Our target was a DksA C4-type domain-containing protein from Candidatus Wolfebacteria, or possibly one domain of it.

Here is its sequence: MSGDDGLKGIDLRDRIISITAQIKDLQKKRGELLDRLRNECTHEALVQTPCSVSGLDPLPPERMCIICGLSEEGWGSGYKKLSKGTVVRVIENRDEYYRYRELKPLTTVVIPEDMCGKA

The site combined short strand segments with loops, and took in target residues from Gln48 to Arg63 and from Glu73 to Ser83.

We began with this helical minibinder of 94 residues: GLRSPEQVRRWVDIFEEGYRDARASGNSDNPAETAEEFAQLVKLILRGVPPELRERIERELAEEARRNADDPDAFLRMLNEAKEELAALLEALQ

In silico complex, binder last:
Amino acid sequence: MSGDDGLKGIDLRDRIISITAQIKDLQKKRGELLDRLRNECTHEALVQTPCSVSGLDPLPPERMCIICGLSEEGWGSGYKKLSKGTVVRVIENRDEYYRYRELKPLTTVVIPEDMCGKA
Amino acid sequence: GLRSPEQVRRWVDIFEEGYRDARASGNSDNPAETAEEFAQLVKLILRGVPPELRERIERELAEEARRNADDPDAFLRMLNEAKEELAALLEALQ
């Protein structure tokens, strides 16, 4: 009775440990690919939101690379990393822009070449 | 409500600081985008101003920004003039 339960429990424990190790390995590989993307991205396709009001001071305009997810604030068109890409979309509603930013590039299955070339 | 003259000056100063930083870095030089971003800031500054006056000033300053955007010294002079004009307007409107 207890021997059967103990053997069954140990087998389940071993399966969980194995699956956990696989998840950790995949997470590591995913992290490595993300690092490569961030280091190698040329930020060709951008989305932008204009400045808006929040309290006493305005919020700055922002850009985000839709390929790698890098974002940058840019008063006076002062973008340092995101200055040279094409702004393919302007999202004037800042709450909508924040929701778009939260989706990150990993939630974008395919970035159509047409969208990258159109404003 | 209407922005105070001090808020107007502060907001234009914030934009100018960003513009100067961009020029100093050498990484951003897109005059058309710079002019458009200033035009958007002017729209925020003028929220609450009577529509006929607001639209006229927005149009005038957007055109001036575009005209001066290719010459950094001219653009900075335009920013200073626009700052004082906008501040004086908001003072008068209270």
């Amino acid at each position: 009775m207890s021997g059967d339960d103990g053997l069954k429990g140990i087998d389940l424990r071993d399966r969980i440990i194995s699956i956990t190790a696989q998840i950790k390995d995949l997470q590591k590989k995913r992290g490595e690919l993300l690092d490569r993307l961030r280091n190698e991205c040329t930020h060709e396709a951008l989305v932008q939101t204009p400045c808006s009001v929040s309290g006493l001071d305005p919020l700055p305009p922002e850009r985000m690379c839709i390929i790698c997810g890098l974002s940058e604030e840019g008063w006076g068109s002062g973008y340092k990393k995101l200055s040279k890409g094409t702004v393919v979309r302007v999202i004037e509603n800042r709450d909508e822009y924040y929701r778009y930013r939260e989706l990150k590039p990993l939630t974008t299955v395919v970035i159509p070449e047409d969208m990258c070339g159109k404003a | 409500g209407l922005r105070s003259p001090e808020q107007v000056r502060r907001w234009v100063d914030i934009f100018e600081e960003g513009y100067r930083d961009a020029r100093a870095s050498g990484n951003s030089d897109n005059p058309a985008e710079t002019a458009e971003e200033f035009a958007q800031l002017v729209k925020l500054i003028l929220r609450g101003v009577p529509p006929e006056l607001r639209e006229r000033i927005e149009r005038e300053l957007a055109e001036e920004a575009r005209r001066n955007a290719d010459d950094p010294d001219a653009f900075l002079r335009m920013l200073n003039e626009a700052k004082e004009e906008l501040a004086a307007l908001l003072e008068a409107l209270q």

Every structure and outcome you will hear about came from a prediction model, and none was measured in an experiment. Each mutant was built on the best design so far and compared with it. Mutations always belonged to the binder.

The first mutant changed Trp11 to Asp, Ser28 to Pro and Thr34 to Val. Trp11, in helix 1, had hydrogen-bonded to the backbone of target Leu56 and rested against Asp57 and Pro58; the other two only grazed the region around target Ser77. Predicted affinity fell. The model could not place this binder reliably, perhaps because a large ring had given way to a negative charge near target Asp57.

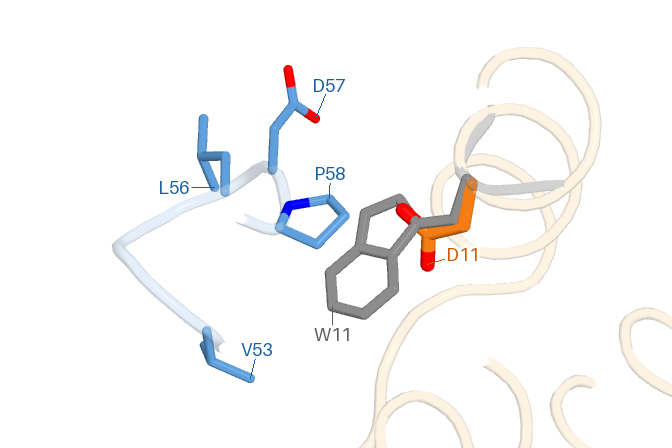
Trp11 to Asp, overlaid on the earlier pose near target Leu56, Asp57 and Pro58, with the old side chain gray, the new one orange and target residues blue. Throughout, dashed lines are the polar contacts of just the one model drawn; some don't hold up in repeat predictions, and the text doesn't count them.

Next came Arg10 to Ile, Glu33 to Ile and Arg47 to His. Arg10 had formed a salt bridge with target Asp57, and Glu33 with target Arg63, while Arg47 brushed Val53. This mutant was less likely to bind, by the model. Ile33 settled against target Gly78, Tyr79 and Ser83, but Ile10 and His47 found no lasting partner. The new packing probably did not repay the lost polar interactions.

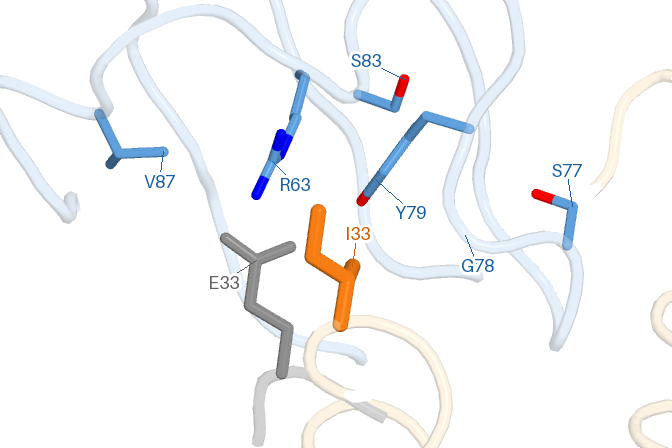
Glu33 to Ile, with target Arg63, Gly78, Tyr79 and Ser83.

Then we had Arg10 to Gly, Tyr19 to Leu and Glu37 to Thr. Arg10 had paired with target Asp57, Tyr19 had skimmed Trp75 and Gly76, and Glu37, in helix 2, had hydrogen-bonded to the backbone of Ser77. Predicted affinity dropped sharply, and no dependable complex emerged. Glycine and threonine both favor helices poorly, so the helices may have suffered along with the contacts.

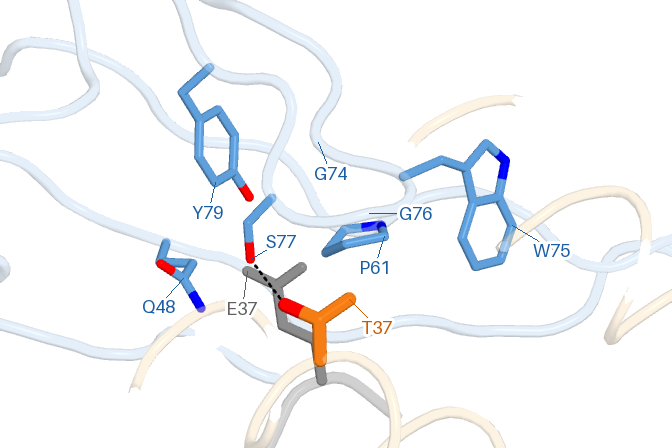
Glu37 to Thr, with target Trp75, Gly76 and Ser77.

Another mutant paired Tyr19 to Ala with Ala22 to Ile. Tyr19 had lain at the fringe of target Trp75 and Gly76, and Ala22 against Gly78. By the model, binding became much less likely. The binder's placement was uncertain, but a branched side chain might have crowded a spot where alanine sat close to the target's backbone.

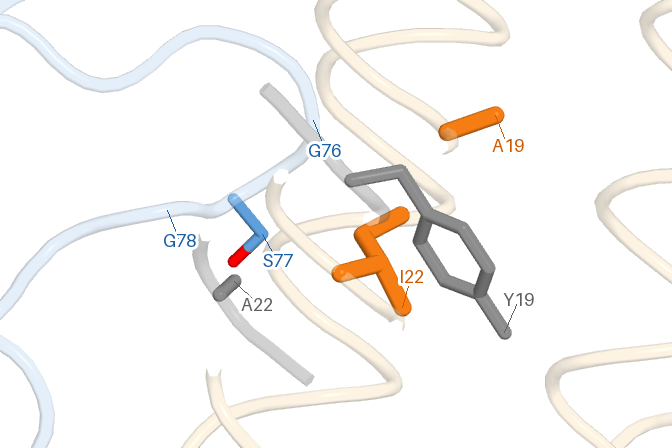
Ala22 to Ile and Tyr19 to Ala, overlaid on the earlier pose beside target Gly76, Ser77 and Gly78.

The following pair was Phe15 to Leu and Ala22 to Lys, whose original side chains had touched target Gly76 and Gly78 respectively. Predicted affinity went down, and again the model found no convincing arrangement. Crowding at position 22 was a possible cause, as was losing the flat ring at 15.

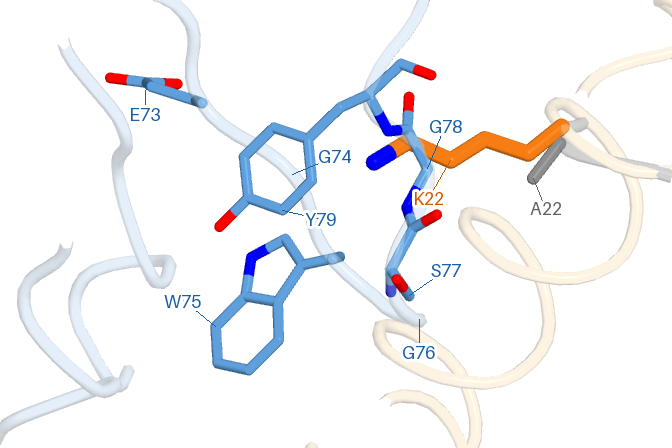
Ala22 to Lys, overlaid on the earlier pose along target Glu73 through Tyr79.

We turned to Arg10 to Lys, Gly18 to Arg and Thr34 to Val. Arg10 had bridged to target Asp57, Gly18 had hardly reached the loop around Trp75, and Thr34 had grazed Gly76 and Ser77. The model judged this mutant more likely to bind, and it became the best design so far.

Lys10 kept the salt bridge. Arg18 formed another with target Glu73, hydrogen-bonded to the backbone of Gly74 and lay against Trp75. Val34 nestled against Gly76 and Ser77, its backbone hydrogen-bonding to the latter. Arginine plausibly suited this spot because its long stem could cover a ring while its tip reached an acid, though the three mutations shared the credit.

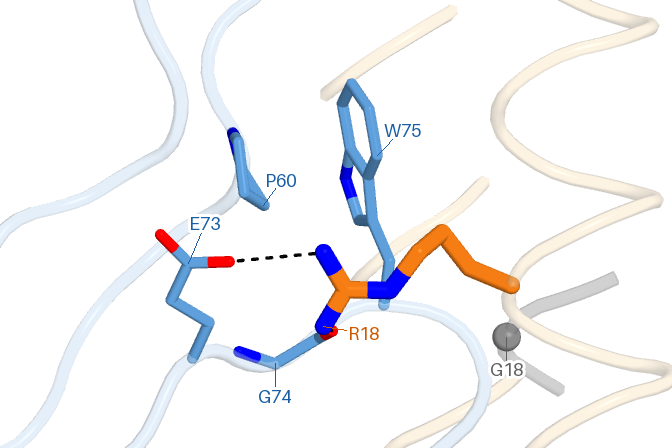
Gly18 to Arg, with target Glu73, Gly74 and Trp75.

On that design came Phe15 to Leu, Glu37 to Gln and Gln40 to Asn. Phe15 and Glu37 now both contacted target Trp75, with Glu37 hydrogen-bonding to the backbone from Trp75 to Ser77; Gln40 brushed Pro50 and Cys51. There was a steep fall in predicted affinity. With no trustworthy structure, we could only suspect a disturbed fit around the tryptophan.

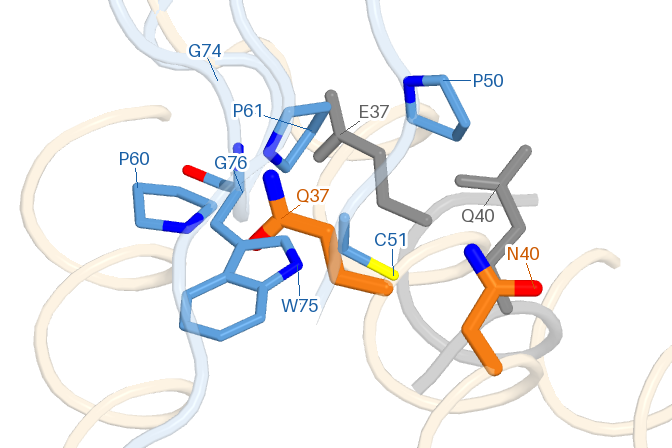
Glu37 to Gln and Gln40 to Asn, overlaid on the earlier pose near target Pro50, Cys51, Trp75 and Gly76.

The next mutant carried Lys10 to Tyr, Arg18 to Asn and Val34 to Arg. Those positions had held the salt bridges to target Asp57 and Glu73 and the close fit against Gly76 and Ser77. It was far less likely to bind, by the model, which could not settle on a placement. Neither tyrosine nor asparagine could replace a positive charge, and arginine may have been too large at 34.

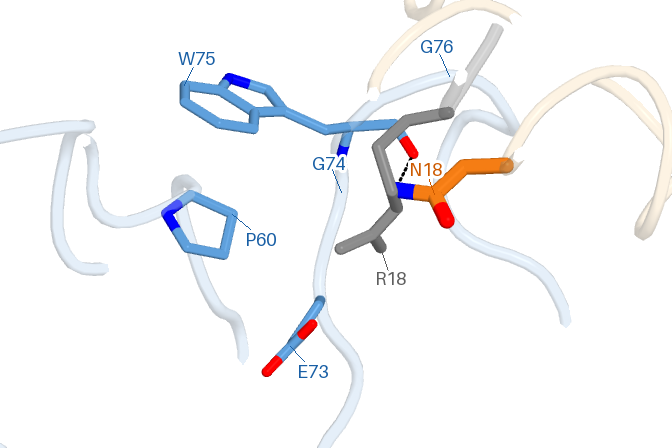
Arg18 to Asn, with target Glu73, Gly74 and Trp75.

Now consider Arg3 to Phe with Leu41 to Ile. Arg3 had only grazed target Val53, whereas Leu41, in helix 2, had pressed against Trp75. Predicted affinity fell a long way, leaving no reliable complex. Isoleucine branches closer to the backbone than leucine and may have fitted the ring poorly, although Phe3 could also have been responsible.

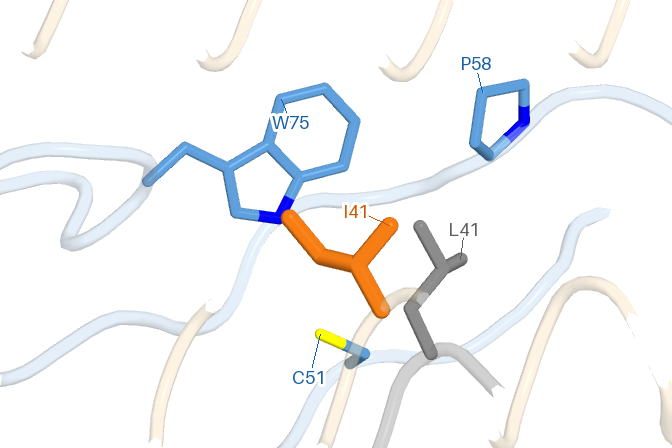
Leu41 to Ile, with target Cys51, Pro58 and Trp75.

Then came Gln7 to Arg and Glu33 to Asn. Gln7 had just reached target Leu56, and Glu33 had formed the salt bridge with Arg63. Predicted affinity rose, so both mutations were carried forward. Arg7 leaned on Leu56, and Asn33 hydrogen-bonded to Arg63. Apparently position 33 did not need a charge, and a small polar group may have served where isoleucine could not.

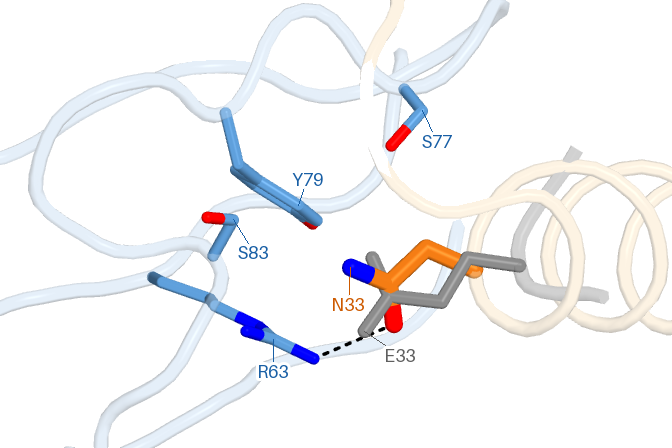
Glu33 to Asn, with target Arg63, Ser77, Tyr79 and Ser83.

We moved on to Arg23 to Val and Ser28 to Pro. Arg23 had no regular partner on the target, and Ser28, in the loop after helix 1, had skimmed target Gly76 and Ser77. The modelled chance of binding dropped greatly, and the binder's position became uncertain. The old contacts did not explain this; a change in the binder's own shape was one possibility.

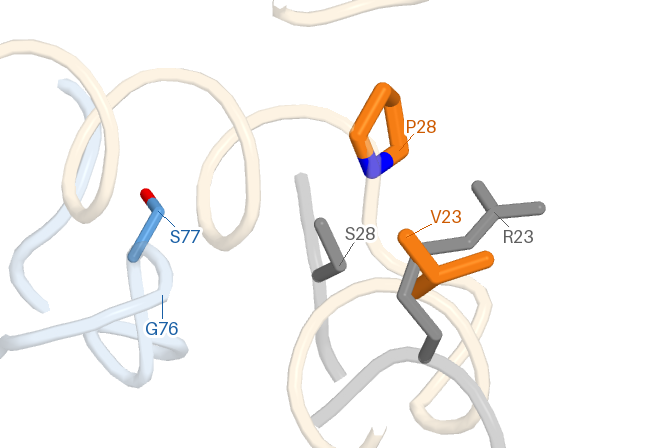
Ser28 to Pro and Arg23 to Val, overlaid on the earlier pose near target Gly76 and Ser77.

Next were Asn27 to Thr, Asp29 to Ile and Glu37 to Asn. In the binder's loop, Asn27 had touched target Lys80 and Asp29 had hydrogen-bonded to Ser83. Glu37 had contacted Pro61, Gly74 and Trp75 and hydrogen-bonded to the backbone of Gly76 and Ser77. This mutant was more likely to bind, by the model, and took over as the best design so far.

Thr27 and Ile29 both met target Ser77, with Thr27 still touching Lys80. Asn37 stayed against Pro61 and Trp75 and hydrogen-bonded to the backbone of Gly74. Binder Asn30 gained a backbone-to-backbone hydrogen bond with Ser77, although Asn33 let go of Arg63. Together, the mutations seemed to seat the two loops more closely.

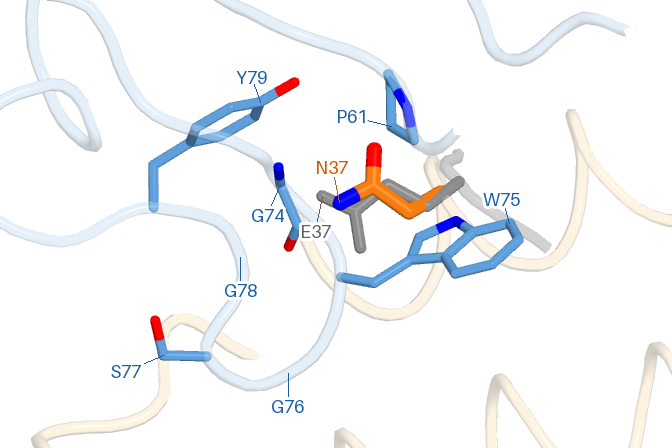
Glu37 to Asn, with target Pro61, Gly74, Trp75 and Ser77.

From there we had Arg3 to Leu, Asp70 to Gly and Ala74 to Ser. Of these, only Arg3 had touched the target, lightly, at Val53. Predicted affinity was about the same, so the mutations were not kept. None of the new residues engaged the target consistently, which probably explained the indifference.

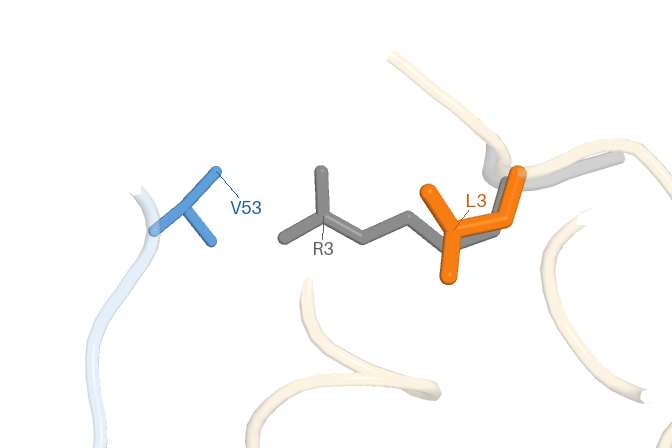
Arg3 to Leu, with target Val53.

Another mutant combined Ile57 to Ala in helix 3 with Lys83 to Arg in helix 4. Neither original residue had a lasting contact with the target. The model found binding about as likely as before, and the mutant was set aside. Both replacements stayed clear of the interface, and the fold apparently tolerated them.

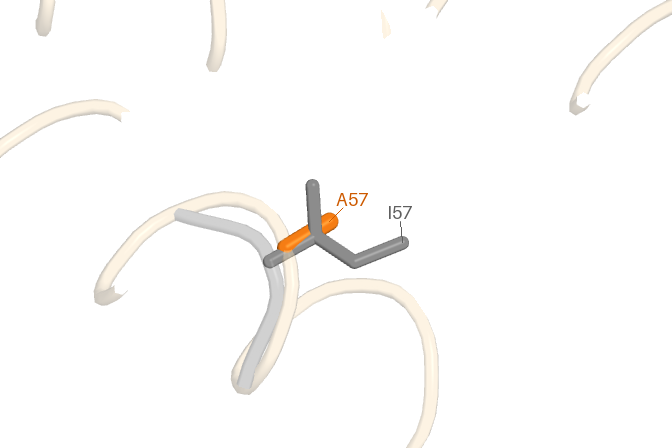
Ile57 to Ala, with no target residue near enough to draw.

Then came Asp21 to Glu, Ser28 to Pro and Glu64 to Arg. Ser28 had brushed target Ser77 and Tyr79, while the other two had no regular target partner. Predicted affinity plunged. The new residues made no lasting contacts, but Ile29 and Asn30 lost their hold on target Ser77, and Ala22 left Gly76. That suggested an indirect shift in how the binder met this loop.

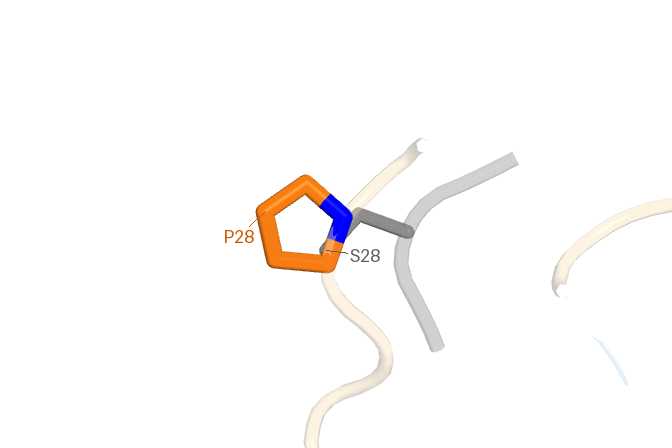
Ser28 to Pro, with no target residue close enough to appear.

We then changed Ile14 to Val and Leu41 to Tyr, both at positions that had rested on target Trp75. By the model, this mutant was much less likely to bind. Val14 kept its contact, and Tyr41 reached target Cys51 and Pro58 as well as Trp75. However, Ala22, Ile29 and Gln40 lost contacts with target Gly76, Ser77 and Pro50. The larger ring may have gained its reach by pushing the rest of the interface out of place.

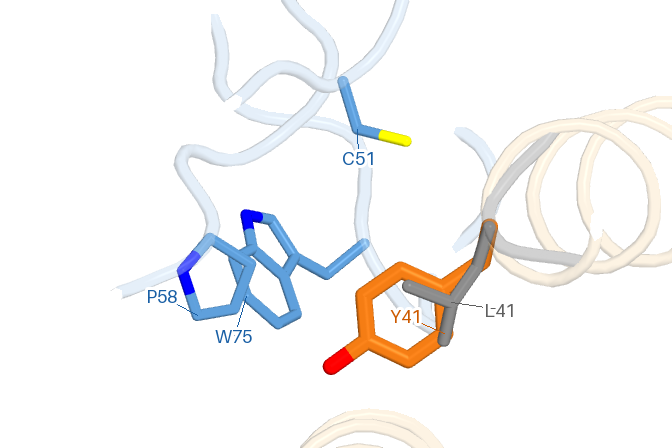
Leu41 to Tyr, with target Cys51, Pro58 and Trp75.

The next pairing was Ser28 to Pro with Ile57 to Ala. Ser28 had grazed target Ser77 and Tyr79, and Ile57 had sat off the interface. Predicted affinity held about level, and the best design so far stayed in place. Pro28 still brushed Ser77, and Ala57 remained out of contact. So proline could be tolerated here, and the earlier losses probably involved its companion mutations or the surrounding sequence.

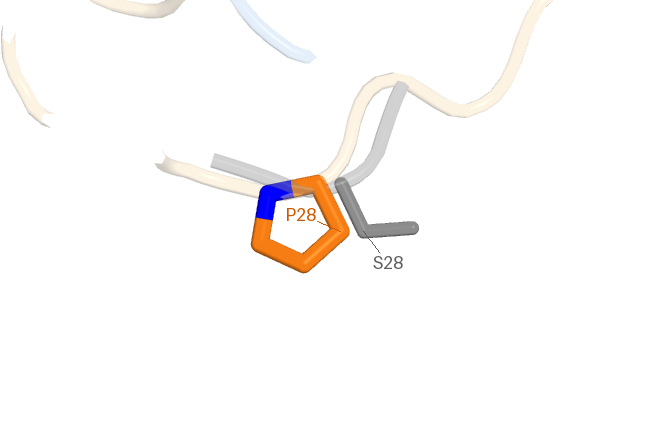
Ser28 to Pro, with no target residue within drawing range.

We also had Arg7 to Phe, Phe15 to Leu and Ala22 to Leu. Arg7 by then only skimmed target Leu56, Phe15 lay against Trp75, and Ala22 against Gly76 and Ser77. Binding became far less likely, by the model, and no credible complex formed. Every mutant that enlarged Ala22 or shrank Phe15 had lost ground, suggesting a tight fit, though neither change was tested alone.

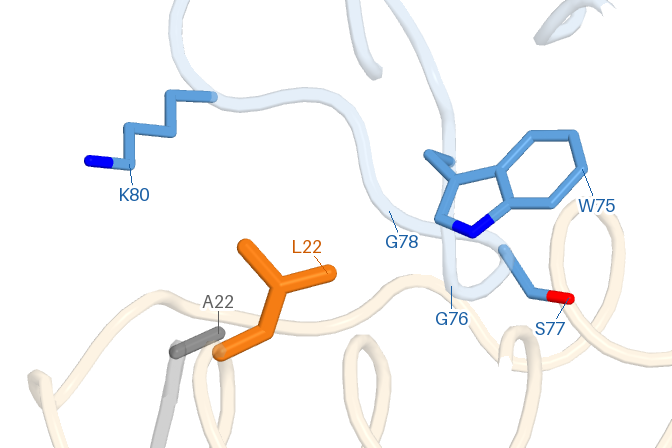
Ala22 to Leu, with target Trp75, Gly76, Ser77 and Gly78.

The best design overall therefore carried Gln7 to Arg, Arg10 to Lys, Gly18 to Arg, Asn27 to Thr, Asp29 to Ile, Glu33 to Asn, Thr34 to Val and Glu37 to Asn. Its predicted affinity was far above that of the start, and the model was confident of its interface.

Here is that design: GLRSPERVRKWVDIFEERYRDARASGTSINPANVAENFAQLVKLILRGVPPELRERIERELAEEARRNADDPDAFLRMLNEAKEELAALLEALQ

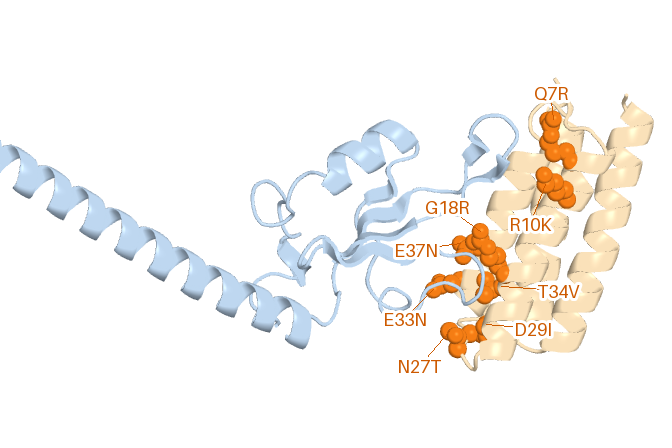
The whole final complex, with the target pale blue, the binder pale orange and side chains that differ from the start as orange spheres.

So what did this target want? The predictions favored enclosing its Trp75 with the binder's hydrophobic Ile14, Phe15 and Leu41, together with Asn37 and a long, positive Arg18 that also paired with target Glu73. Nearby, they kept Trp11 against target Val53 and Pro58, Gln40 against Pro50, and Leu44 against Cys51 through Val53.

Along the target's glycine-rich loop, they favored a small Ala22 and compact Thr27, Ile29 and Val34 around Ser77. Asparagines at 33 and 37, and the backbone of Asn30, supplied hydrogen bonds to the target's backbone. A positive residue at position 10 was also favored, although its salt bridge was not among the final contacts.

The predictions argued against bulk at 22, an acid at 11, leucine at 15 and reshaping Leu41, with the caution that each of those changes came alongside others. Above all, they favored side chains that fitted around the target's tryptophan while leaving the binder seated on the neighboring loop.